Scientist: The binder covers a patch of strands, with neighbouring helices and loops, on a helix-turn-helix DNA binding domain protein from Ilzatvirus. It is an antibody Fv, numbered sequentially along each chain.

The target sequence: MCNNLVMSNCTCNLPPYTIAEREALKGFTTGAQVVAFHRARHTGTTIVRNGFDDMLVAGKLERGVRIELSCGAVIGLPFSRFGR

The starting VH and VL: VH: QVQLVQSGAEVKKPGSSVKVSCKASGGTSDNPTISWVRQAPGQGLEWMGWIKIGYGKANYAQKFQGRVIITADESSNTAYMELNSLKSEDTAVYYCAKEVYIVNPDDEFSLSLVMAIWGQGTMVTVSS VL: DIVLTQTPLSLPVSLGDQASISCRSSQSLVNSNGNTLLHWYLQKPGQSPKLLIYKVSNRFSGVPDRFSGSGSGTDFTLKISRVEAEDLGVYFCSQSLYGAPRTFGAGTKLELK

Structure prediction before any mutation:
Amino acid sequence: MCNNLVMSNCTCNLPPYTIAEREALKGFTTGAQVVAFHRARHTGTTIVRNGFDDMLVAGKLERGVRIELSCGAVIGLPFSRFGR
Amino acid sequence: QVQLVQSGAEVKKPGSSVKVSCKASGGTSDNPTISWVRQAPGQGLEWMGWIKIGYGKANYAQKFQGRVIITADESSNTAYMELNSLKSEDTAVYYCAKEVYIVNPDDEFSLSLVMAIWGQGTMVTVSS
Amino acid sequence: DIVLTQTPLSLPVSLGDQASISCRSSQSLVNSNGNTLLHWYLQKPGQSPKLLIYKVSNRFSGVPDRFSGSGSGTDFTLKISRVEAEDLGVYFCSQSLYGAPRTFGAGTKLELK
């Protein structure tokens, strides 16, 4: 279930990631890997918007790239992990 | 990091309108989402609505439908909250707050938002 | 709308006391991704609210470890292990389960006896 009303067109209902999927996400070093991983779970999804944003990572406000997908999912890519 | 700076205090008569501004600066955020929250003296917090700057459409709490207009100006990165037909019970401090996405290291596309950055507040007094 | 009920509404303490504040939700705050979207704010006298704890138990930057949050589903607790003067103010729980509408508890005023 999507919970970001500013997306307005959210239609995804993805189950929680399994332990194996969470471990795979920890191993990614590029935003392209994260996006591809999500799109493998929800085929037909496209990027509708991206931009810079502040995001809350492990208690801290960090800068990064926010990617908004057509299914309503929002991906945060903090610079501290993914670089620019 | 981004800072939110609000317009100054206002004294209004019943039946008039007020428009409070909230400028987002620093932090260089594209299309920030700004919430409006009010607090009557000695009372709790009341969410009024939000807008994503640059994407035009506001979302309102049911209580404020028809009385509040939330708008934004992308070129100045400023959100506005206008409250019409003011009554004495609208006397409150009006806050803006930036919604921030929560990003867990294990779940890069969690869609959770939280009001992490708050403006200084704008006192609006409605009295005859 | 999701109703959040805080208890107590007023909590008189002495400095050094442990304090405990309850927040109960009218429905589960667990979203489809397994995240529990209950947050705590502190409003010190004369100041704006500030984020204290997000997603039940995660401290925001600069929040001392004497603050801890816990709970599940509908019942949540904020604890302060040793109250200091800077902790005085009003504590609000808040939920962001569906993004909007946002709701808050009525607040708990932490004040000196």

What holds them together?

Colleague: Every structure and binding outcome here is predicted rather than measured. I label binder residues VH or VL; the rest are the target's. CDR-H3 supplies most contacts, pairing its backbone with Leu56 and Gly76, while VH Lys98 forms salt bridges with Asp53 and Asp54. Each trial builds on the best design so far, the template.

Scientist: Following VH Leu111 to Phe and VH Ser112 to Thr, how does binding compare with the template?

Colleague: It is predicted to be comparable. In CDR-H3, VH Leu111 rests on Ala73, whereas the larger ring meets Asn3, apparently an even exchange. VH position 112 makes no lasting contact either way.

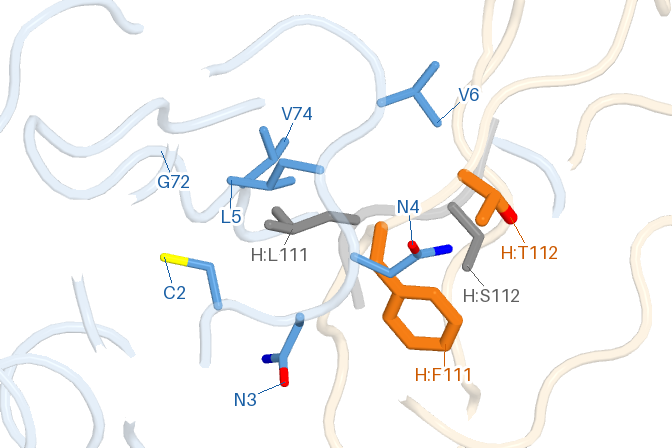
VH Leu111 to Phe and VH Ser112 to Thr near Asn3 and Val74, with old side chains gray, new ones orange and target residues blue. Each close-up shows one of several predicted models, with close polar atoms joined by dashes; some don't hold up in repeat predictions, and the text doesn't count them.

Scientist: True or false: VH Gly27 to Thr with VL Tyr98 to Trp changes binding very little.

Colleague: True, as modelled. The threonine gives CDR-H1 a contact with Arg63, and the tryptophan in CDR-L3 grazes the target's first three residues. Both seem too peripheral to matter.

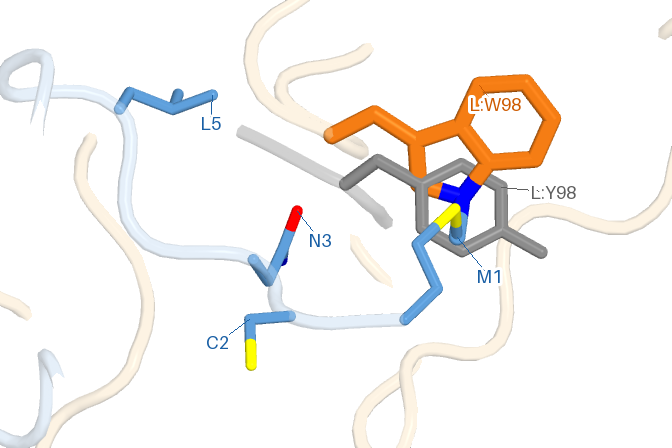
VL Tyr98 to Trp with Met1, Cys2, Asn3 and Leu5.

Scientist: Which binds more tightly, the template or the variant with VH Thr28 to Pro and VL Phe60 to Leu?

Colleague: Neither, by prediction. Proline settles against Phe52 and Arg63, which threonine only brushes. In CDR-L2, the smaller leucine keeps Leu56 but loses Leu61, so gain and loss may cancel.

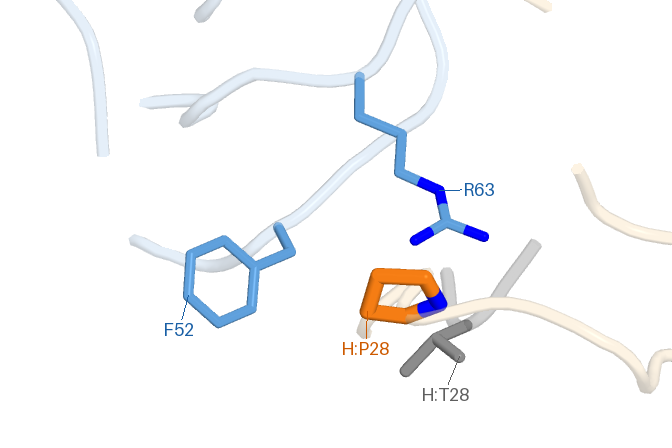
VH Thr28 to Pro beside Phe52 and Arg63.

Scientist: How do VH Gly27 to Ala and VL Leu97 to Met fare?

Colleague: Computed binding is similar. Alanine reaches Arg63, as threonine does, again without evident benefit. The methionine in CDR-L3 gives up only a faint contact with Asn3.

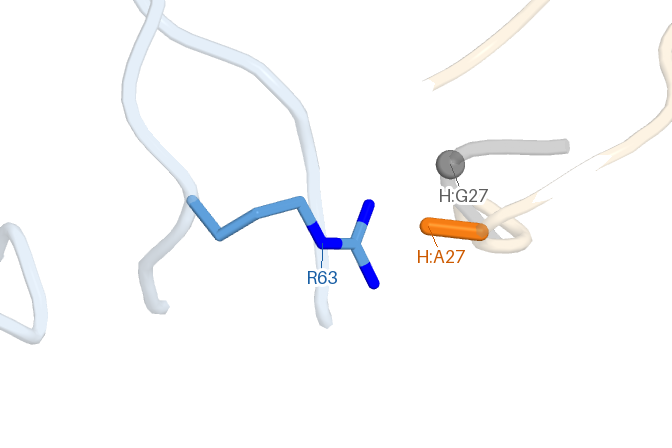
VH Gly27 to Ala beside Arg63.

Scientist: Is it true that VL Leu37 to Met with VL Ala100 to Gly makes little difference?

Colleague: Yes, in the prediction. The CDR-L1 leucine's light touch on Asn3 disappears, and VL position 100, in CDR-L3, has no persistent contact before or after.

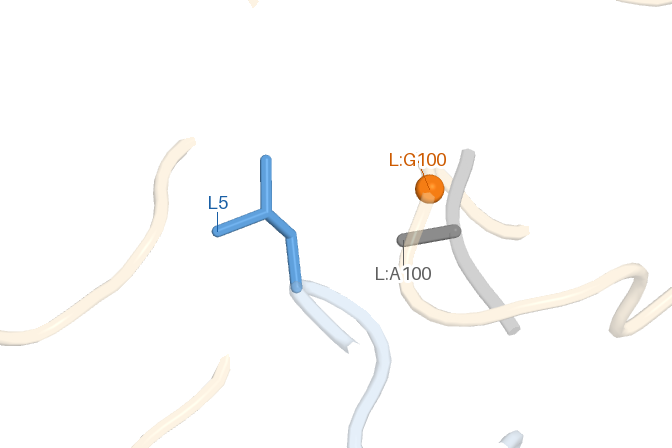
VL Ala100 to Gly near Leu5.

Scientist: Compare VH Ile102 to Phe plus VH Asp107 to Glu with the template. Which binds better?

Colleague: They look equivalent in the models, although the binder shifts. Phenylalanine makes fuller contact with Leu56, and the longer acid leaves Tyr17 for a salt bridge with Arg22. Meanwhile, VH Glu108 loses Phe82 and its salt bridge with Arg81, perhaps offsetting those gains.

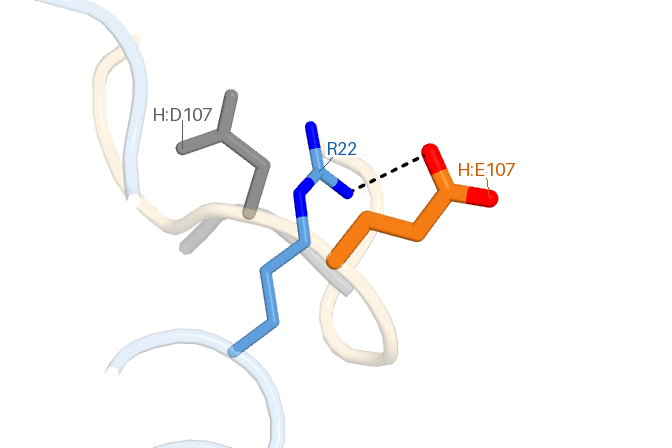
VH Asp107 to Glu beside Arg22, with the old binder laid onto the new pose.

Scientist: Where do VH Ser110 to Thr and VL Leu97 to Lys leave binding?

Colleague: At about the same predicted level. Marginal contacts with Val74 and Asn3, respectively, vanish, and the added positive charge finds no partner. VH Glu108 again slips off Phe82.

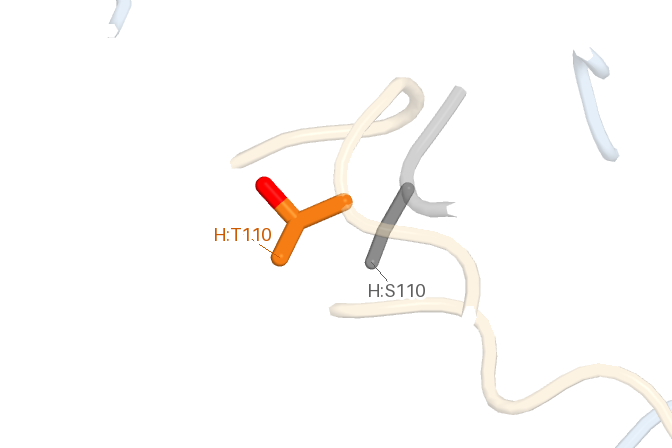
VH Ser110 to Thr, with no target residue close enough to draw.

Scientist: True or false: VH Asp106 to Leu with VL Ser32 to Thr leaves binding much as it is.

Colleague: True, computationally. Leucine surrenders the salt bridge with Lys26 and lies against Arg22, suggesting that this charge pair is dispensable. The CDR-L1 threonine only skims Met1.

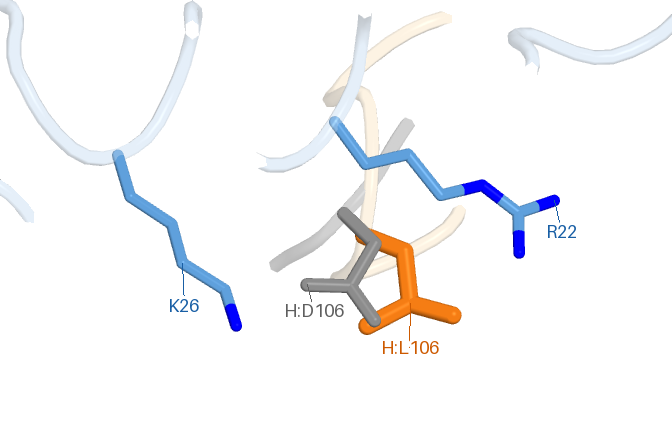
VH Asp106 to Leu with Arg22 and Lys26.

Scientist: Which binds more tightly, the template or VH Glu108 to Trp with VL Ala100 to Leu?

Colleague: The variant is predicted to, and both substitutions enter the template. The glutamate sits against Val34 and Phe82 and forms a salt bridge with Arg81. Tryptophan loses that bridge but contacts all three residues plus Pro78, keeping the backbone hydrogen bond to Gly76. A broad aromatic ring plausibly suits this largely nonpolar site better than a charge. VL Leu100 makes no steady contact, so tryptophan is the likelier cause, though the trial doesn't separate them.

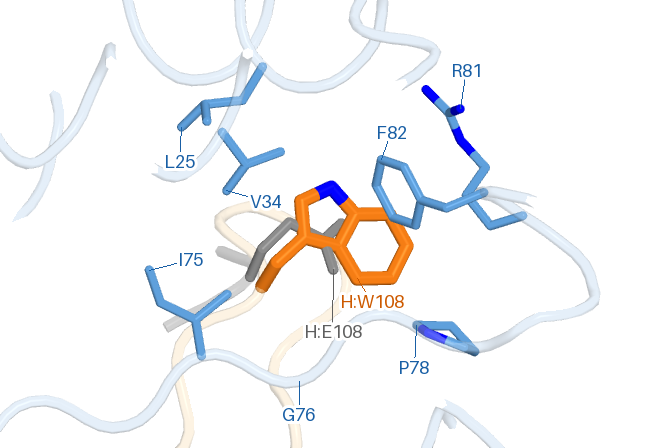
VH Glu108 to Trp among Val34, Gly76, Pro78, Arg81 and Phe82.

Scientist: Following VL Gly34 to Phe and VL Leu97 to His, how does the binder compare?

Colleague: Expected binding is comparable. Neither the CDR-L1 position nor the CDR-L3 one engages the target, before or after, so the new rings seem to have nothing to grip.

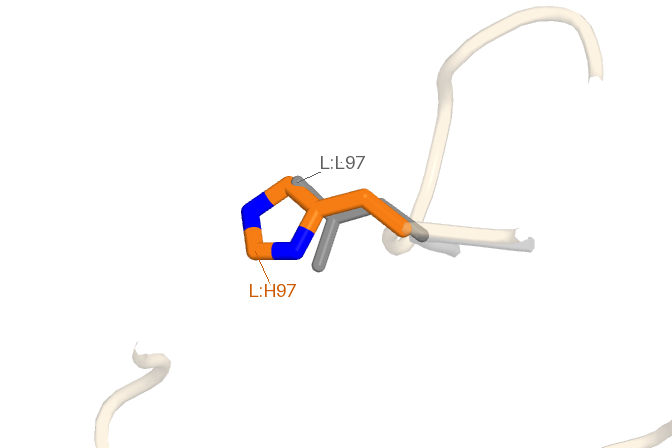
VL Leu97 to His, with no target residue within drawing range.

Scientist: True or false: VL Asn33 to His with VL Tyr54 to Ser has little effect.

Colleague: True, as predicted. The framework tyrosine lies against Leu56 and Gly59 and hydrogen-bonds to the Gly59 backbone, while serine hardly reaches either. New contacts may compensate: the CDR-L1 histidine meets Leu14, and VL Ser61 bonds to the Leu61 backbone.

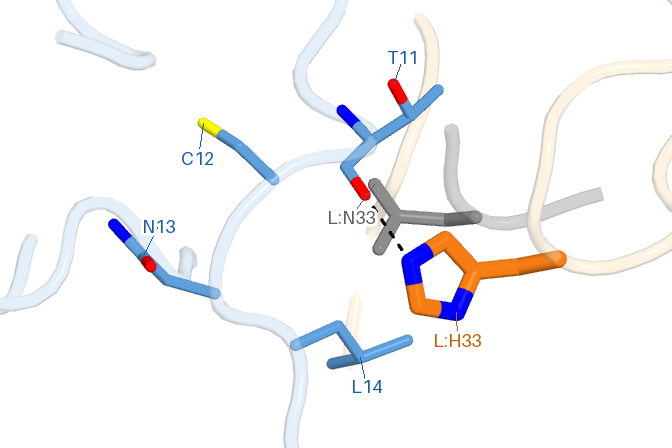
VL Asn33 to His near Asn13 and Leu14.

Scientist: Between the template and VH Asp30 to Ser with VL Phe60 to Val, which binds better?

Colleague: The models favor neither. In CDR-H1, serine loses the aspartate's side-chain bond to Phe52 but preserves the backbone bonds to Phe52 and Arg66. Valine relinquishes Leu56 and Leu61, so that ring appears replaceable.

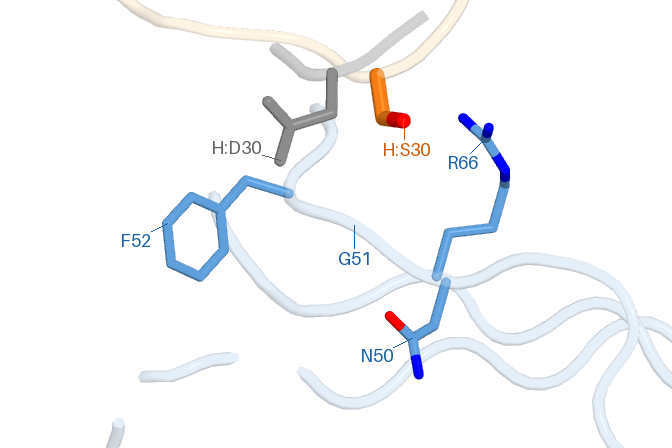
VH Asp30 to Ser with Gly51, Phe52 and Arg66.

Scientist: What happens with VL Ser61 to Ala and VL Tyr98 to Arg?

Colleague: Predicted binding stays level. Alanine keeps the bond to Gly59, which needs only backbone. In this template, the tyrosine contacts Asn3, Asn4 and Met7. Arginine contacts Cys2 and Asn3 instead, swapping hydrogen bonds along the target's N-terminal backbone.

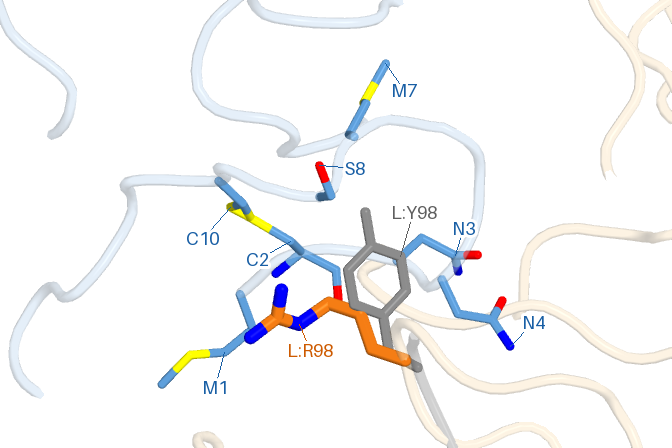
VL Tyr98 to Arg near Cys2, Asn3, Asn4 and Met7.

Scientist: Is it true that VH Leu111 to His with VL Leu100 to Phe changes little?

Colleague: Yes, as modelled. Neither leucine holds a steady contact in this template. Histidine just brushes Asn3, and phenylalanine finds no partner.

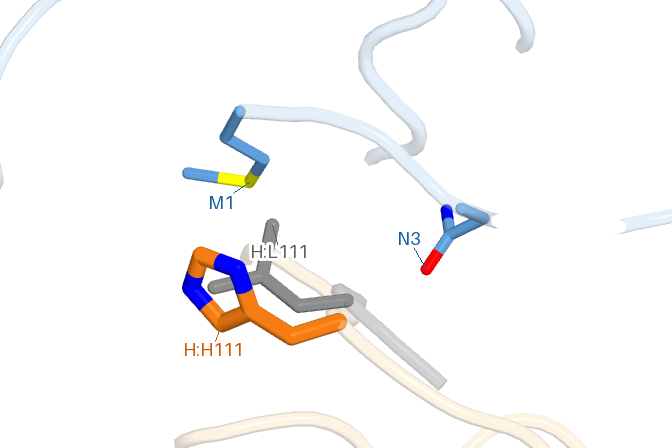
VH Leu111 to His near Met1 and Asn3.

Scientist: Compare VH Asp106 to Gly plus VH Phe109 to Leu with the template. Which binds more tightly?

Colleague: The variant, by prediction, so both substitutions are carried forward. The aspartate only grazes Arg22, Leu25 and Lys26 here, and glycine merely skims Leu25. Leucine keeps the phenylalanine's contacts with His38 and Ile75. Between them, VH Asp107 gains a hydrogen bond to Tyr17 and contact with Leu25. Glycine's flexibility or leucine's smaller bulk may let the loop seat better, but neither is tested alone.

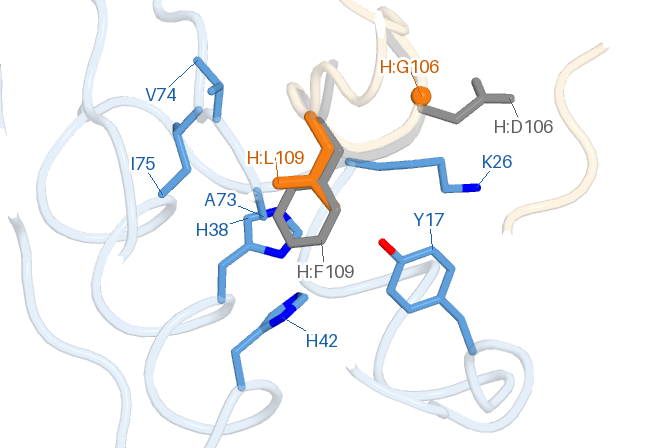
VH Phe109 to Leu and VH Asp106 to Gly with Tyr17, Lys26, His38 and Ile75.

Scientist: How does binding compare after VH Trp50 to Gln and VL Phe60 to His?

Colleague: It is computed to be similar. In CDR-H2, glutamine keeps Val6 but loses Leu5. Histidine keeps Leu61 and, being polar, can trade the Leu56 contact for a hydrogen bond to the Gly59 backbone.

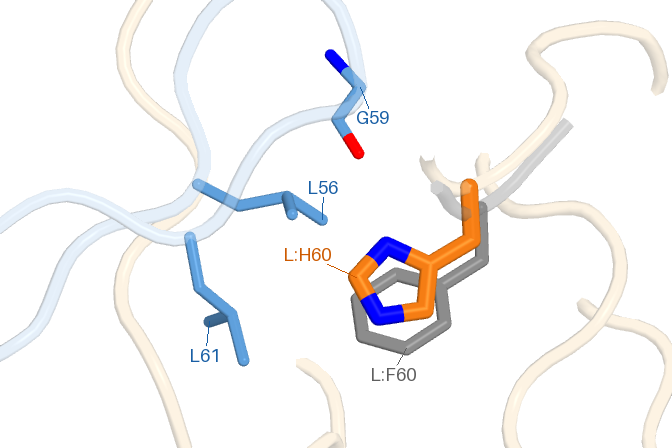
VL Phe60 to His with Leu56, Gly59 and Leu61.

Scientist: True or false: VH Asp30 to Gly with VL Tyr98 to Arg changes binding very little.

Colleague: True, in the prediction. Even glycine retains the backbone bonds to Phe52 and Arg66, which suggests the side chain is secondary. The tyrosine now touches Met7 and Asn9; arginine leaves Met7 and bonds to the Asn9 backbone.

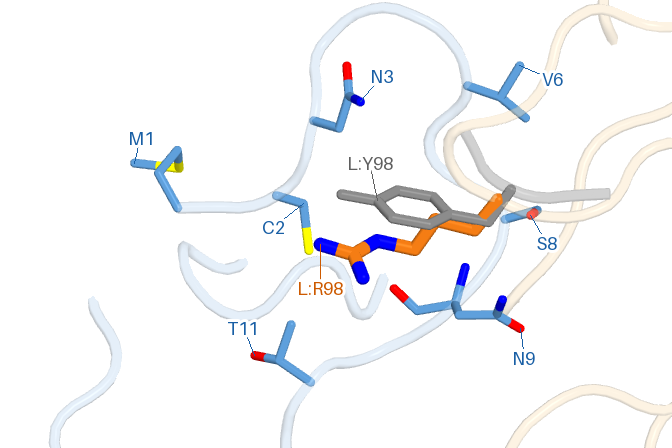
VL Tyr98 to Arg near Val6, Ser8 and Asn9.

Scientist: Which binds better, the template or VH Val100 to Leu with VH Leu109 to Pro?

Colleague: The template, by a large predicted margin. At VH position 100, the longer leucine keeps Leu61 but exchanges Met55 and Leu56 for Asp54. Proline retains His38 and Ile75 and adds Tyr17 and Ala73, yet the binder shifts and VH Asp107 loses its hold on Tyr17. Leucine may fit poorly, or proline, rigid and lacking a backbone NH, may distort the loop. Either or both could be responsible.

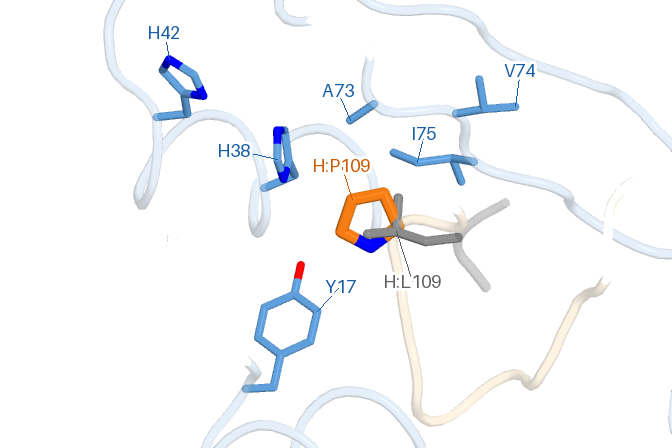
VH Leu109 to Pro among Tyr17, His38, Ala73 and Ile75.

Scientist: Which design is best overall?

Colleague: The one carrying VH Asp106 to Gly, VH Glu108 to Trp, VH Phe109 to Leu and VL Ala100 to Leu. It is predicted to bind far better than the start, with a confidently modelled interface.

Its sequences: VH: QVQLVQSGAEVKKPGSSVKVSCKASGGTSDNPTISWVRQAPGQGLEWMGWIKIGYGKANYAQKFQGRVIITADESSNTAYMELNSLKSEDTAVYYCAKEVYIVNPGDWLSLSLVMAIWGQGTMVTVSS VL: DIVLTQTPLSLPVSLGDQASISCRSSQSLVNSNGNTLLHWYLQKPGQSPKLLIYKVSNRFSGVPDRFSGSGSGTDFTLKISRVEAEDLGVYFCSQSLYGLPRTFGAGTKLELK

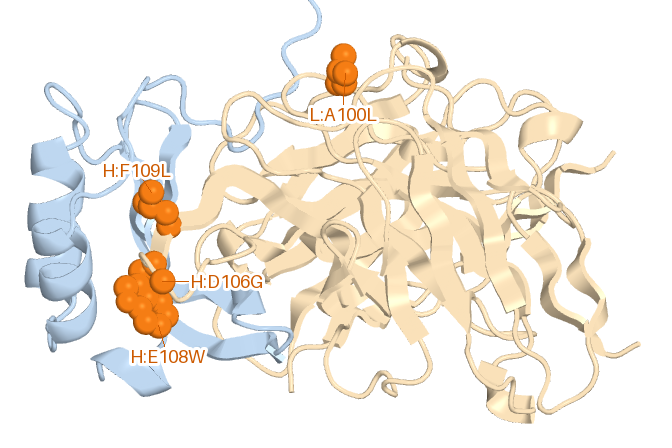
The whole final complex, with the target pale blue, the binder pale orange and side chains that differ from the start as orange spheres.

Scientist: So what does this target want from a binder?

Colleague: The predictions favor a CDR-H3 that pairs its backbone with Leu56, Val74 and Gly76 and covers the nearby nonpolar surface. They favor a large aromatic at VH 108 against Val34, Pro78, Arg81 and Phe82, leucine at VH 109 against His38 and Ile75, and glycine at VH 106, with VH Asp107 bonding to Tyr17. These preferences come from paired substitutions.

Judging from contacts alone, I would keep compact valines at VH 100 and 103 against Met55, VH Tyr101 against Arg66 and Val74, and the lysines at VH 98 and 52, which pair with Asp53, Asp54 and Glu68. VH 30 seems to need mainly its backbone, and the VL positions tried tolerate varied side chains. Extra contacts at Arg63 or the target's N-terminus bring no clear predicted gain. The combination to avoid is leucine at VH 100 with proline at VH 109, which displaces the binder and sharply weakens predicted binding.